# Mutations in a minibinder against a bacterial DUF4440 protein

The target is a bacterial DUF4440 domain-containing protein.

Target sequence: MSPEEQLLRLEKEFAEAVVKNDPEAIARFVADDWIIIDADGGIVDKVRFLTVVKSHDLTHEIMESDDIRVRVYGDSAVVTTLTRTKGKFMRQDFSTQERSTDFFVKVDGRWQCVLTQLTRFAK

Starting binder sequence: GITPETVIERVRERAGDEPAEDVRELARGVDDPERVFEITVAYAKRVGNEKLYDEFYVLLFFYRRLKRQ

The two are predicted to dock like this:
């Protein structure tokens, strides 16, 4: 299986873990030092992200991606997507549409996401 | 929707009555829920409540992200 195919599979499995709202499954796809950066420059690390999943303050019902582009550079890779989500935050419905950039590193034969950058998708 | 009272009641659920009333007093007259999240984060840092800080830091992050959709 090519690195590109491996990374496409990982993106799909991550979305499935998110929609299951399963913090242990989510934790397997991101590195211990992973961060997520939102469109306004806010930064949240893995521990803080999992806290709101564990508390059920953030739940997802839909996470769908299209326009998925994979670029591999040895043991590093960049994946960009157009991602739509739907769910609840603090019991209020939300929907999003954002351009996502994920940086992966391969360590001990395993791809892990180390950074997610979200960008507004203007309409 | 999410209001200042929603945020304060979430503080009560996670940290108890005293932190919730402390945040309520600090947020007197504040109508913007985002400001109440910010007040809670600053309060948690000041009093050294790491659990409350971590929880509300990330709640504020998602509130901002989702408000802009």
């Amino acid at each position: 299986m090519s690195p590109e195919e491996q990374l496409l599979r990982l993106e799909k499995e991550f979305a499935e873990a998110v929609v299951k709202n399963d913090p242990e499954a989510i934790a397997r796809f991101v590195a211990d030092d992973w961060i997520i950066i939102d469109a306004d420059g806010g930064i949240v690390d893995k521990v803080r992200f999992l806290t709101v999943v564990k508390s059920h303050d953030l739940t997802h019902e839909i996470m769908e991606s299209d326009d998925i582009r994979v670029r591999v550079y040895g043991d590093s890779a960049v994946v960009t997507t157009l991602t739509r989500t739907k769910g609840k935050f603090m019991r209020q419905d939300f929907s999003t549409q954002e351009r996502s950039t994920d940086f992966f590193v391969k360590v001990d034969g395993r791809w892990q996401c180390v950074l997610t950058q979200l960008t507004r998708f203007a309409k | 929707g999410i209001t200042p009272e929603t945020v304060i009641e979430r503080v009560r659920e996670r940290a108890g009555d005293e932190p919730a009333e402390d945040v309520r007093e600090l947020a007197r007259g504040v109508d913007d829920p985002e400001r109440v999240f910010e007040i809670t984060v600053a309060y948690a840092k000041r009093v050294g409540n790491e659990k409350l800080y971590d929880e509300f830091y990330v709640l504020l992050f998602f509130y901002r992200r989702l408000k802009r959709q």

Nothing here has been measured in the laboratory: the structures and all effects on binding are computed predictions.

1. The first candidate has alanine in place of Val58, a residue in binder helix 4 that rests against the target's Val44, Arg48 and Val52. The mutation is predicted to improve binding, and this candidate becomes the template, the design on which mutations are made. Alanine keeps the contacts with Arg48 and Val52 but loses Val44, and binder Gln69 loses a hydrogen bond to the target backbone. These losses do not explain the gain, which may reflect alanine suiting a helix better than β-branched valine.

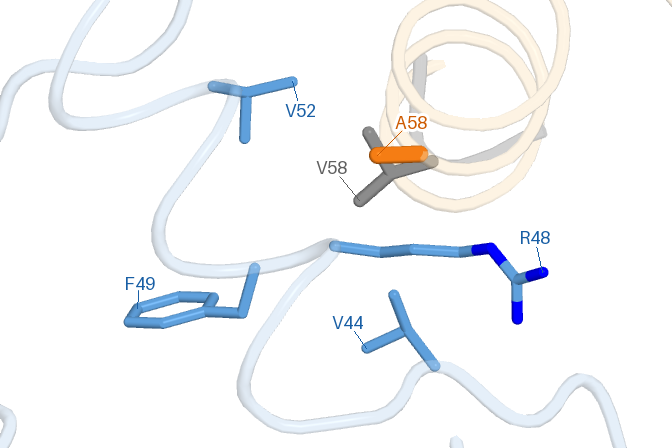
Alanine in place of Val58 near target Val44, Arg48 and Val52, with the old side chain gray, the new one orange and target residues blue. Here and below, any dashes link polar atoms that lie close in one sampled model; some don't hold up in repeat predictions, and the text doesn't count them.

2. Histidine takes the place of Gly1, which only grazes target Gln92 from the binder's N-terminus. Predicted affinity is about the same, so the template stays. Histidine forms a hydrogen bond with Gln92, but at a presumably mobile chain end this may be worth little more than the bonds to water it replaces.

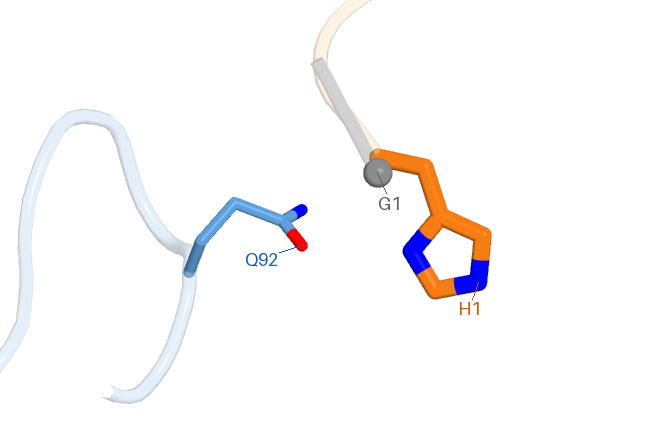
Histidine in place of Gly1, beside target Gln92.

3. Proline replaces Phe62 of helix 4, whose ring lies among the target's Phe49, Val52, Leu58 and Phe89. This candidate is predicted to bind far more weakly and is dropped. Proline does not reach Phe49, and neighboring contacts shift, with binder Tyr57 losing its hydrogen bond to the backbone of target Ile43. Proline both removes a large nonpolar surface and lacks the amide hydrogen a helix needs, so poorer burial and a distorted helix may each contribute.

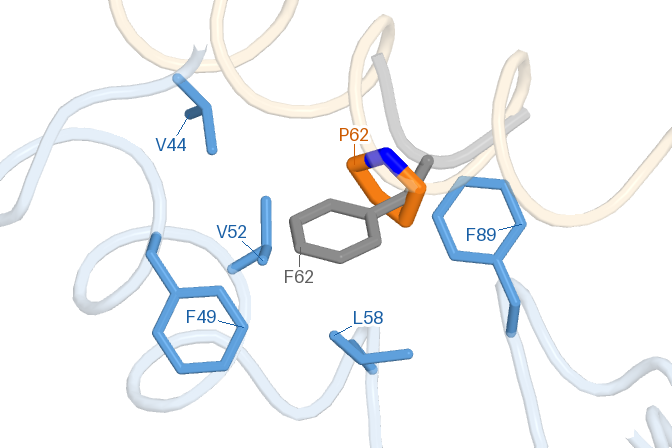
Proline in place of Phe62, among target Phe49, Val52, Leu58 and Phe89.

4. Next comes glutamine in place of Arg68, at the end of helix 4, where arginine forms a salt bridge with target Asp40 but also sits near the positive Arg120. The mutation is predicted to be neutral and is not kept. Glutamine makes only faint contact with either residue, so the lost attraction and the relieved repulsion may cancel.

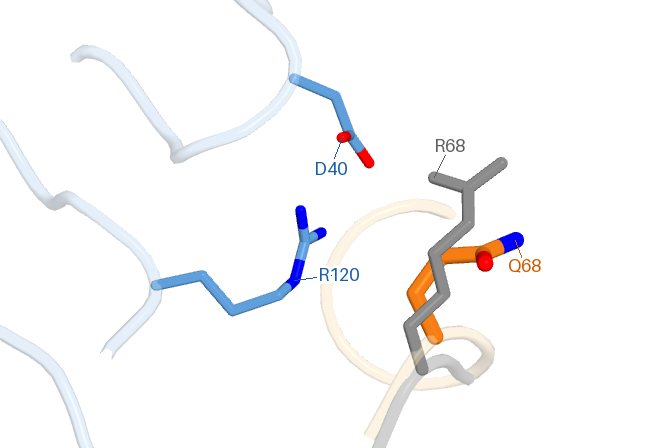
Glutamine in place of Arg68, with target Asp40 and Arg120.

5. The binder's last residue, Gln69, lightly brushes target Ser95 and here becomes arginine. Predicted affinity hardly moves, and the template is retained. Arginine merely skims Ser95 and Thr96, apparently finding no firm partner for its charge.

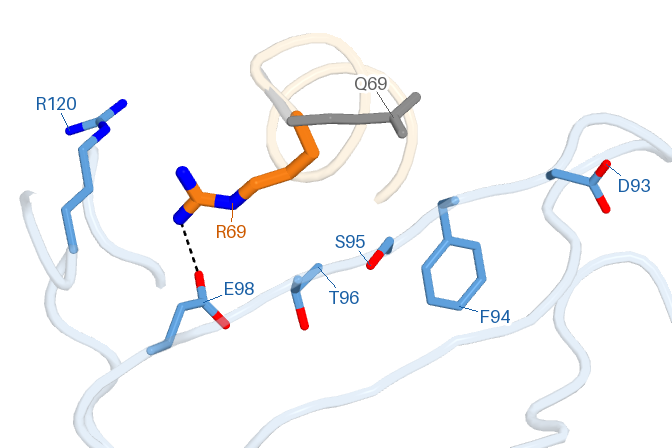
Arginine in place of Gln69, near target Ser95, Thr96 and their neighbors.

6. This candidate has alanine in place of Gly1, the terminal residue just within reach of target Gln92. It is predicted to bind about as well as the template and is set aside. A hydrogen bond forms from the alanine backbone to Gln92. As with histidine, an added bond at this edge of the interface seems to count for little.

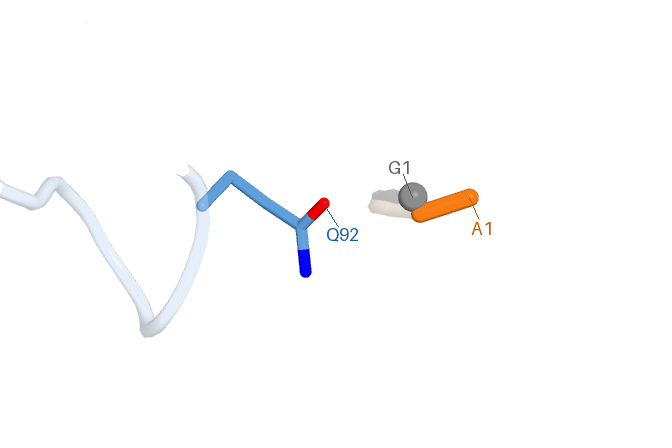
Alanine in place of Gly1, beside target Gln92.

7. Histidine is substituted for Arg68, which pairs with target Asp40 close to Arg120. The predicted effect is neutral, and arginine stays. Histidine has no lasting contact with the target, which suggests that the original side chain contributes little overall, despite its salt bridge.

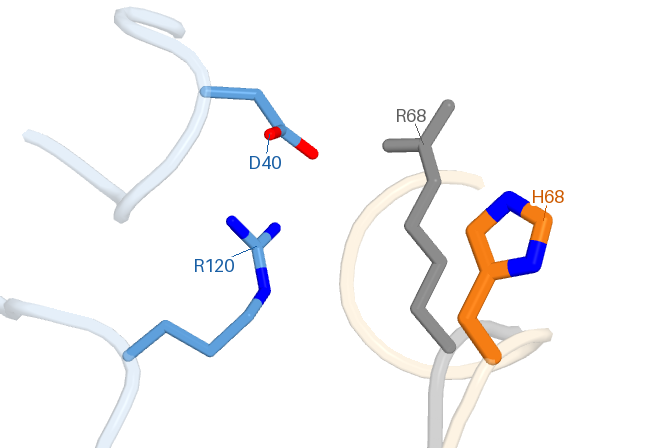
Histidine in place of Arg68, with target Asp40 and Arg120.

8. Isoleucine replaces Leu59, a helix 4 residue touching the target's Val52, Asp57, Phe89 and Met90. Predicted affinity is lower, so the template is unchanged. Isoleucine holds on to Asp57 and Phe89 but loses Val52 and Met90. Although the two side chains are the same size, isoleucine branches next to the backbone, a shape that probably fits this helical site less comfortably.

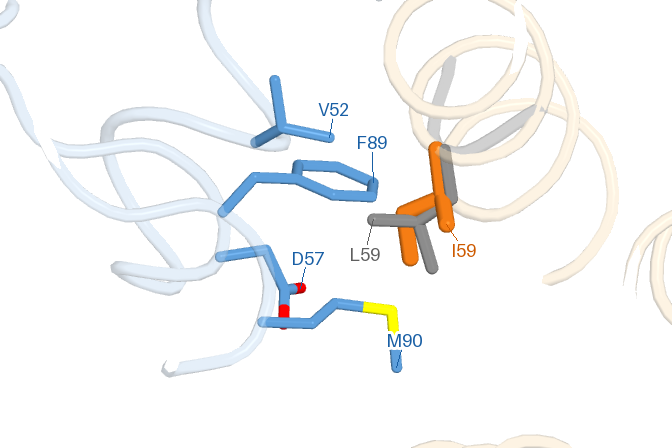
Isoleucine in place of Leu59, with target Val52, Asp57, Phe89 and Met90.

9. In binder helix 3, threonine takes the place of Val47, which has no persistent contact with the target. No appreciable change in binding is predicted, and valine is retained. Threonine also stays clear of the target, and its similar shape presumably leaves the binder's fold undisturbed.

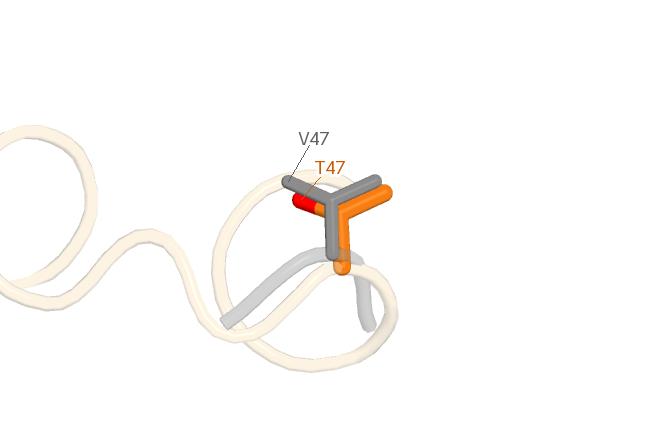
Threonine in place of binder Val47, with no target residue near enough to draw.

10. Tyrosine goes in place of Arg64, a helix 4 residue without a regular partner on the target. Predicted affinity stays level, and the mutation is left behind. The ring settles against target Asp40, while binder Arg68 loses both its salt bridge to that residue and its closeness to target Arg120. This looks like an even trade.

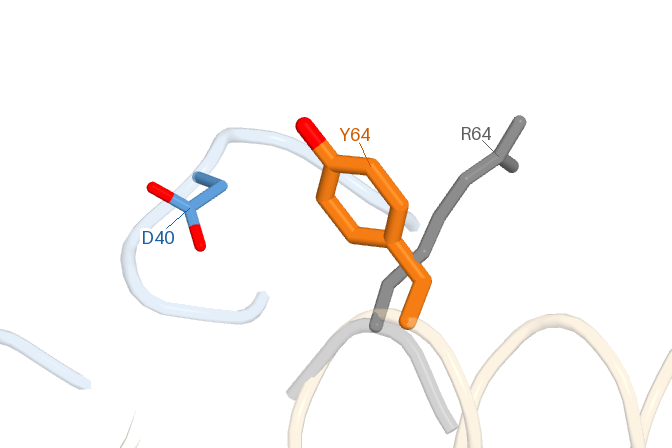
Tyrosine in place of Arg64, beside target Asp40.

11. Methionine replaces Phe61 of helix 4, which lies across the target's strand residues Ile36, Asp38, Gly42, Ile43 and Val44. The mutation is predicted to impair binding and is discarded. Methionine reaches only Gly42 and Val44. Being nonpolar is apparently not enough here, since a slender, flexible chain covers less of the strands than a broad ring.

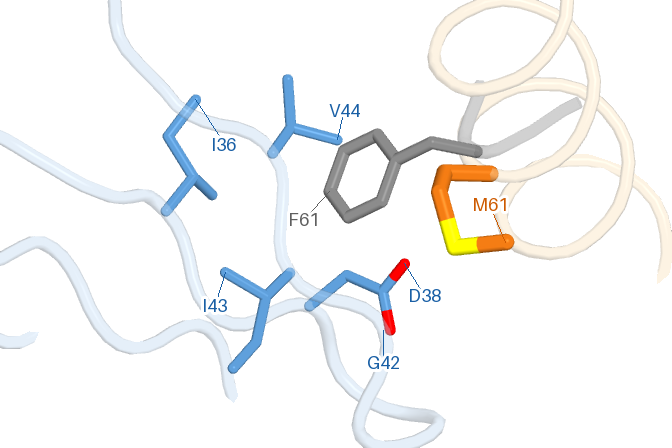
Methionine in place of Phe61, with target Ile36, Asp38, Gly42, Ile43 and Val44.

12. This candidate carries leucine in place of Glu55, a helix 4 residue that leans on target Thr51. It is predicted to bind more tightly and becomes the template, carrying Ala58 with it. Leucine touches the same Thr51, so the contacts alone offer no explanation. One plausible reason is the removal of a negative charge that is costly to bury, particularly near target Asp57.

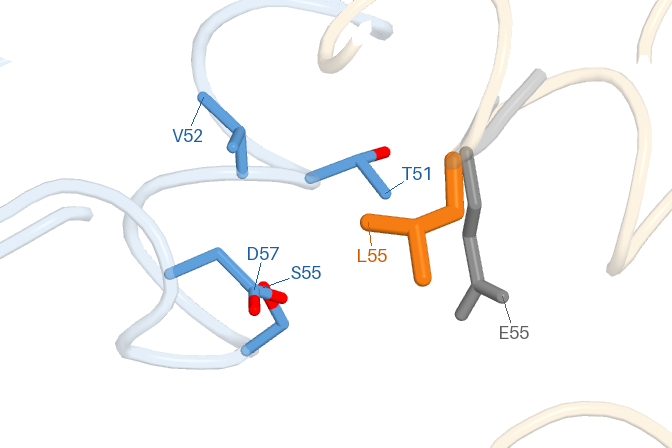
Leucine in place of Glu55, near target Thr51, Val52, Ser55 and Asp57.

13. The binder's new Leu55, in contact with target Thr51, is changed to glutamine. Predicted affinity is much the same, so leucine stays. Glutamine keeps that contact and adds hydrogen bonds to target Ser55 and Asp57, while binder Asp54 and Tyr57 gain contacts with target Arg48 and Val44, respectively. Since a polar, uncharged residue matches leucine, the earlier gain probably owes more to losing the charge than to adding hydrophobicity.

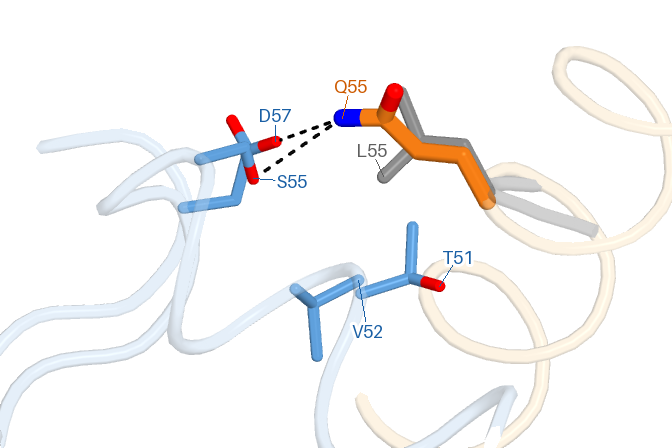
Glutamine in place of Leu55, near target Thr51, Val52, Ser55 and Asp57.

14. Glutamine in place of Arg68 is now tried on the template containing Leu55, where arginine still bridges to target Asp40 near Arg120. The mutation is again predicted to be neutral and is not adopted. This time glutamine forms hydrogen bonds with both residues, which seem to be worth about as much as arginine's mixture of attraction and repulsion.

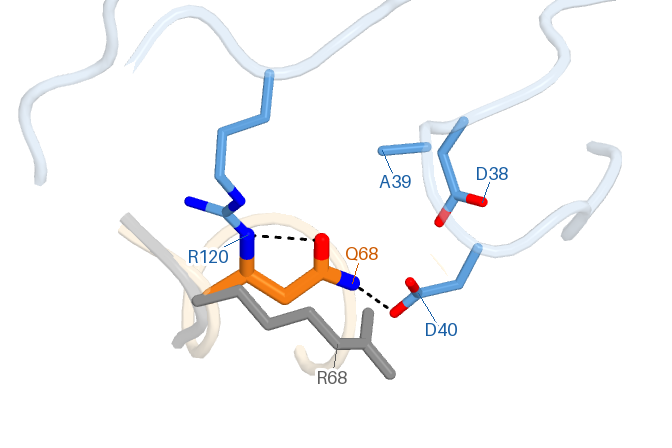
Glutamine in place of Arg68, with target Asp38, Ala39, Asp40 and Arg120.

15. Tryptophan replaces Ile2, which sits in the binder's opening loop against target Phe89, Met90 and Gln92. The change is predicted to be deleterious, and isoleucine remains. Tryptophan touches Phe89 and Gln92 and forms a hydrogen bond to the Phe89 backbone, but loses Met90. Elsewhere, binder Glu13 gains a salt bridge with target Arg91. The bulky ring may fit this patch poorly enough to outweigh the new polar interactions.

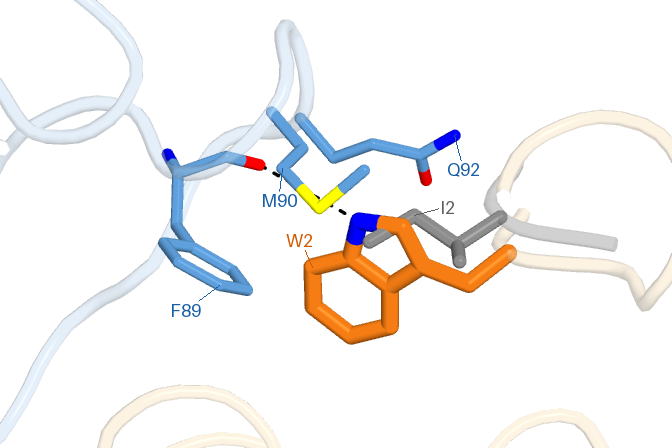
Tryptophan in place of Ile2, with target Phe89, Met90 and Gln92.

16. Asparagine takes the place of Arg14, a helix 1 residue in glancing contact with target Thr51. Binding is predicted to be essentially unaffected, and the template stands. The shorter side chain makes no sustained contact with the target, but there was probably little to lose.

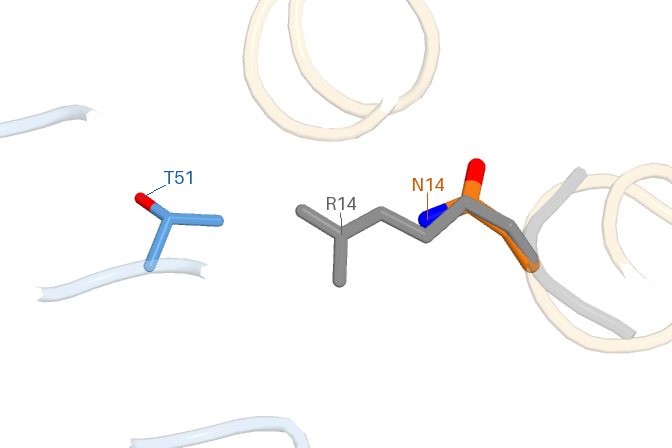
Asparagine in place of Arg14, with target Thr51.

17. Alanine replaces Leu59, which in the current template touches target Asp57, Phe89 and Met90. Predicted affinity is higher, and this candidate becomes the template. Alanine touches only Phe89, but the surroundings adjust: binder Arg10, Phe37 and Arg65 gain contacts with target Asp57, Phe89 and Asp38, respectively, while some contacts near the binder's C-terminus disappear. A small, helix-favoring residue may let its neighbors settle against the target. Isoleucine also shed contacts here, so its predicted penalty more likely came from its branched bulk than from those losses.

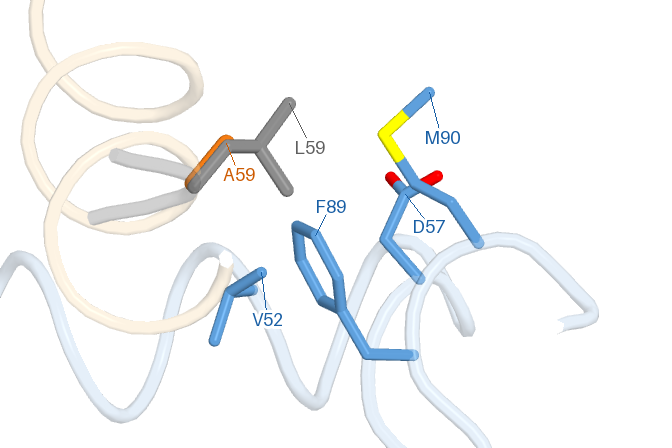
Alanine in place of Leu59, with target Val52, Asp57, Phe89 and Met90.

18. Serine is put in place of Phe61, the ring covering target Ile36, Asp38 and Gly42 through Val44. This candidate is predicted to bind more weakly and is not kept. Serine forms a hydrogen bond with Asp38 but gives up the ring's packing. Among other shifts, binder Phe62 loses target Phe49 and Val52 and picks up Phe94. As with methionine, the likely cost is uncovered strand surface, perhaps compounded here by the change at the neighboring ring.

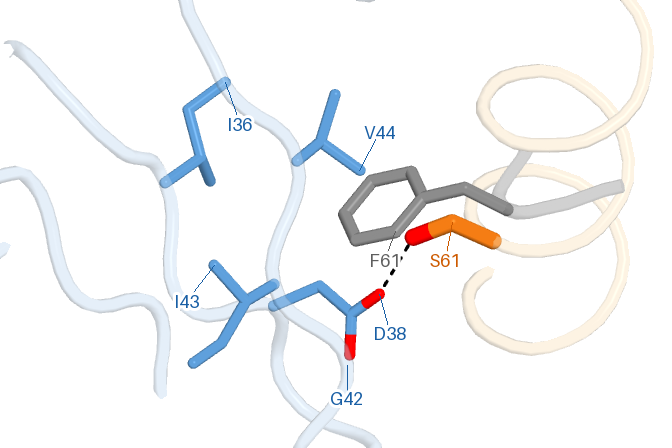
Serine in place of Phe61, with target Ile36, Asp38, Gly42, Ile43 and Val44.

The best design overall is candidate 17, with leucine in place of Glu55 and alanine in place of both Val58 and Leu59. It is predicted to bind far more tightly than the starting design, and its interface is modelled with confidence.

Final binder sequence: GITPETVIERVRERAGDEPAEDVRELARGVDDPERVFEITVAYAKRVGNEKLYDLFYAALFFYRRLKRQ

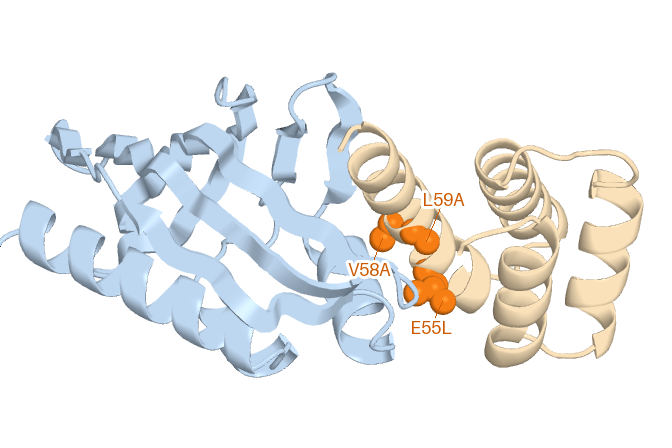
The whole final complex, with the target pale blue, the binder pale orange and the mutated side chains Leu55, Ala58 and Ala59 as orange spheres.

The predictions favor a binder that presents an intact helix 4 with phenylalanines at positions 61 and 62. Phe61 covers the target strands around Ile36 and Val44, where neither methionine nor serine does as well. Phe62 sits among target Phe49, Val52, Leu58 and Phe89, although its only replacement, proline, cannot separate the ring's value from the helix's. Beside these rings, the predictions favor small, helix-forming alanine at binder positions 58 and 59, and an uncharged residue, leucine or glutamine, at 55. At position 2, isoleucine is preferred to tryptophan.

The final model also has salt bridges from binder Arg10, Asp54 and Arg65 to target Asp57, Arg48 and Glu98, respectively, but no candidate tests their worth. Binder positions 1, 14, 47, 64, 68 and 69 tolerate the mutations tried, and extra hydrogen bonds at the rim bring no predicted gain. The features to avoid, on these predictions, are proline at 62, loss of the ring at 61, β-branched residues at 58 and 59, a negative charge at 55 and a very bulky side chain at 2.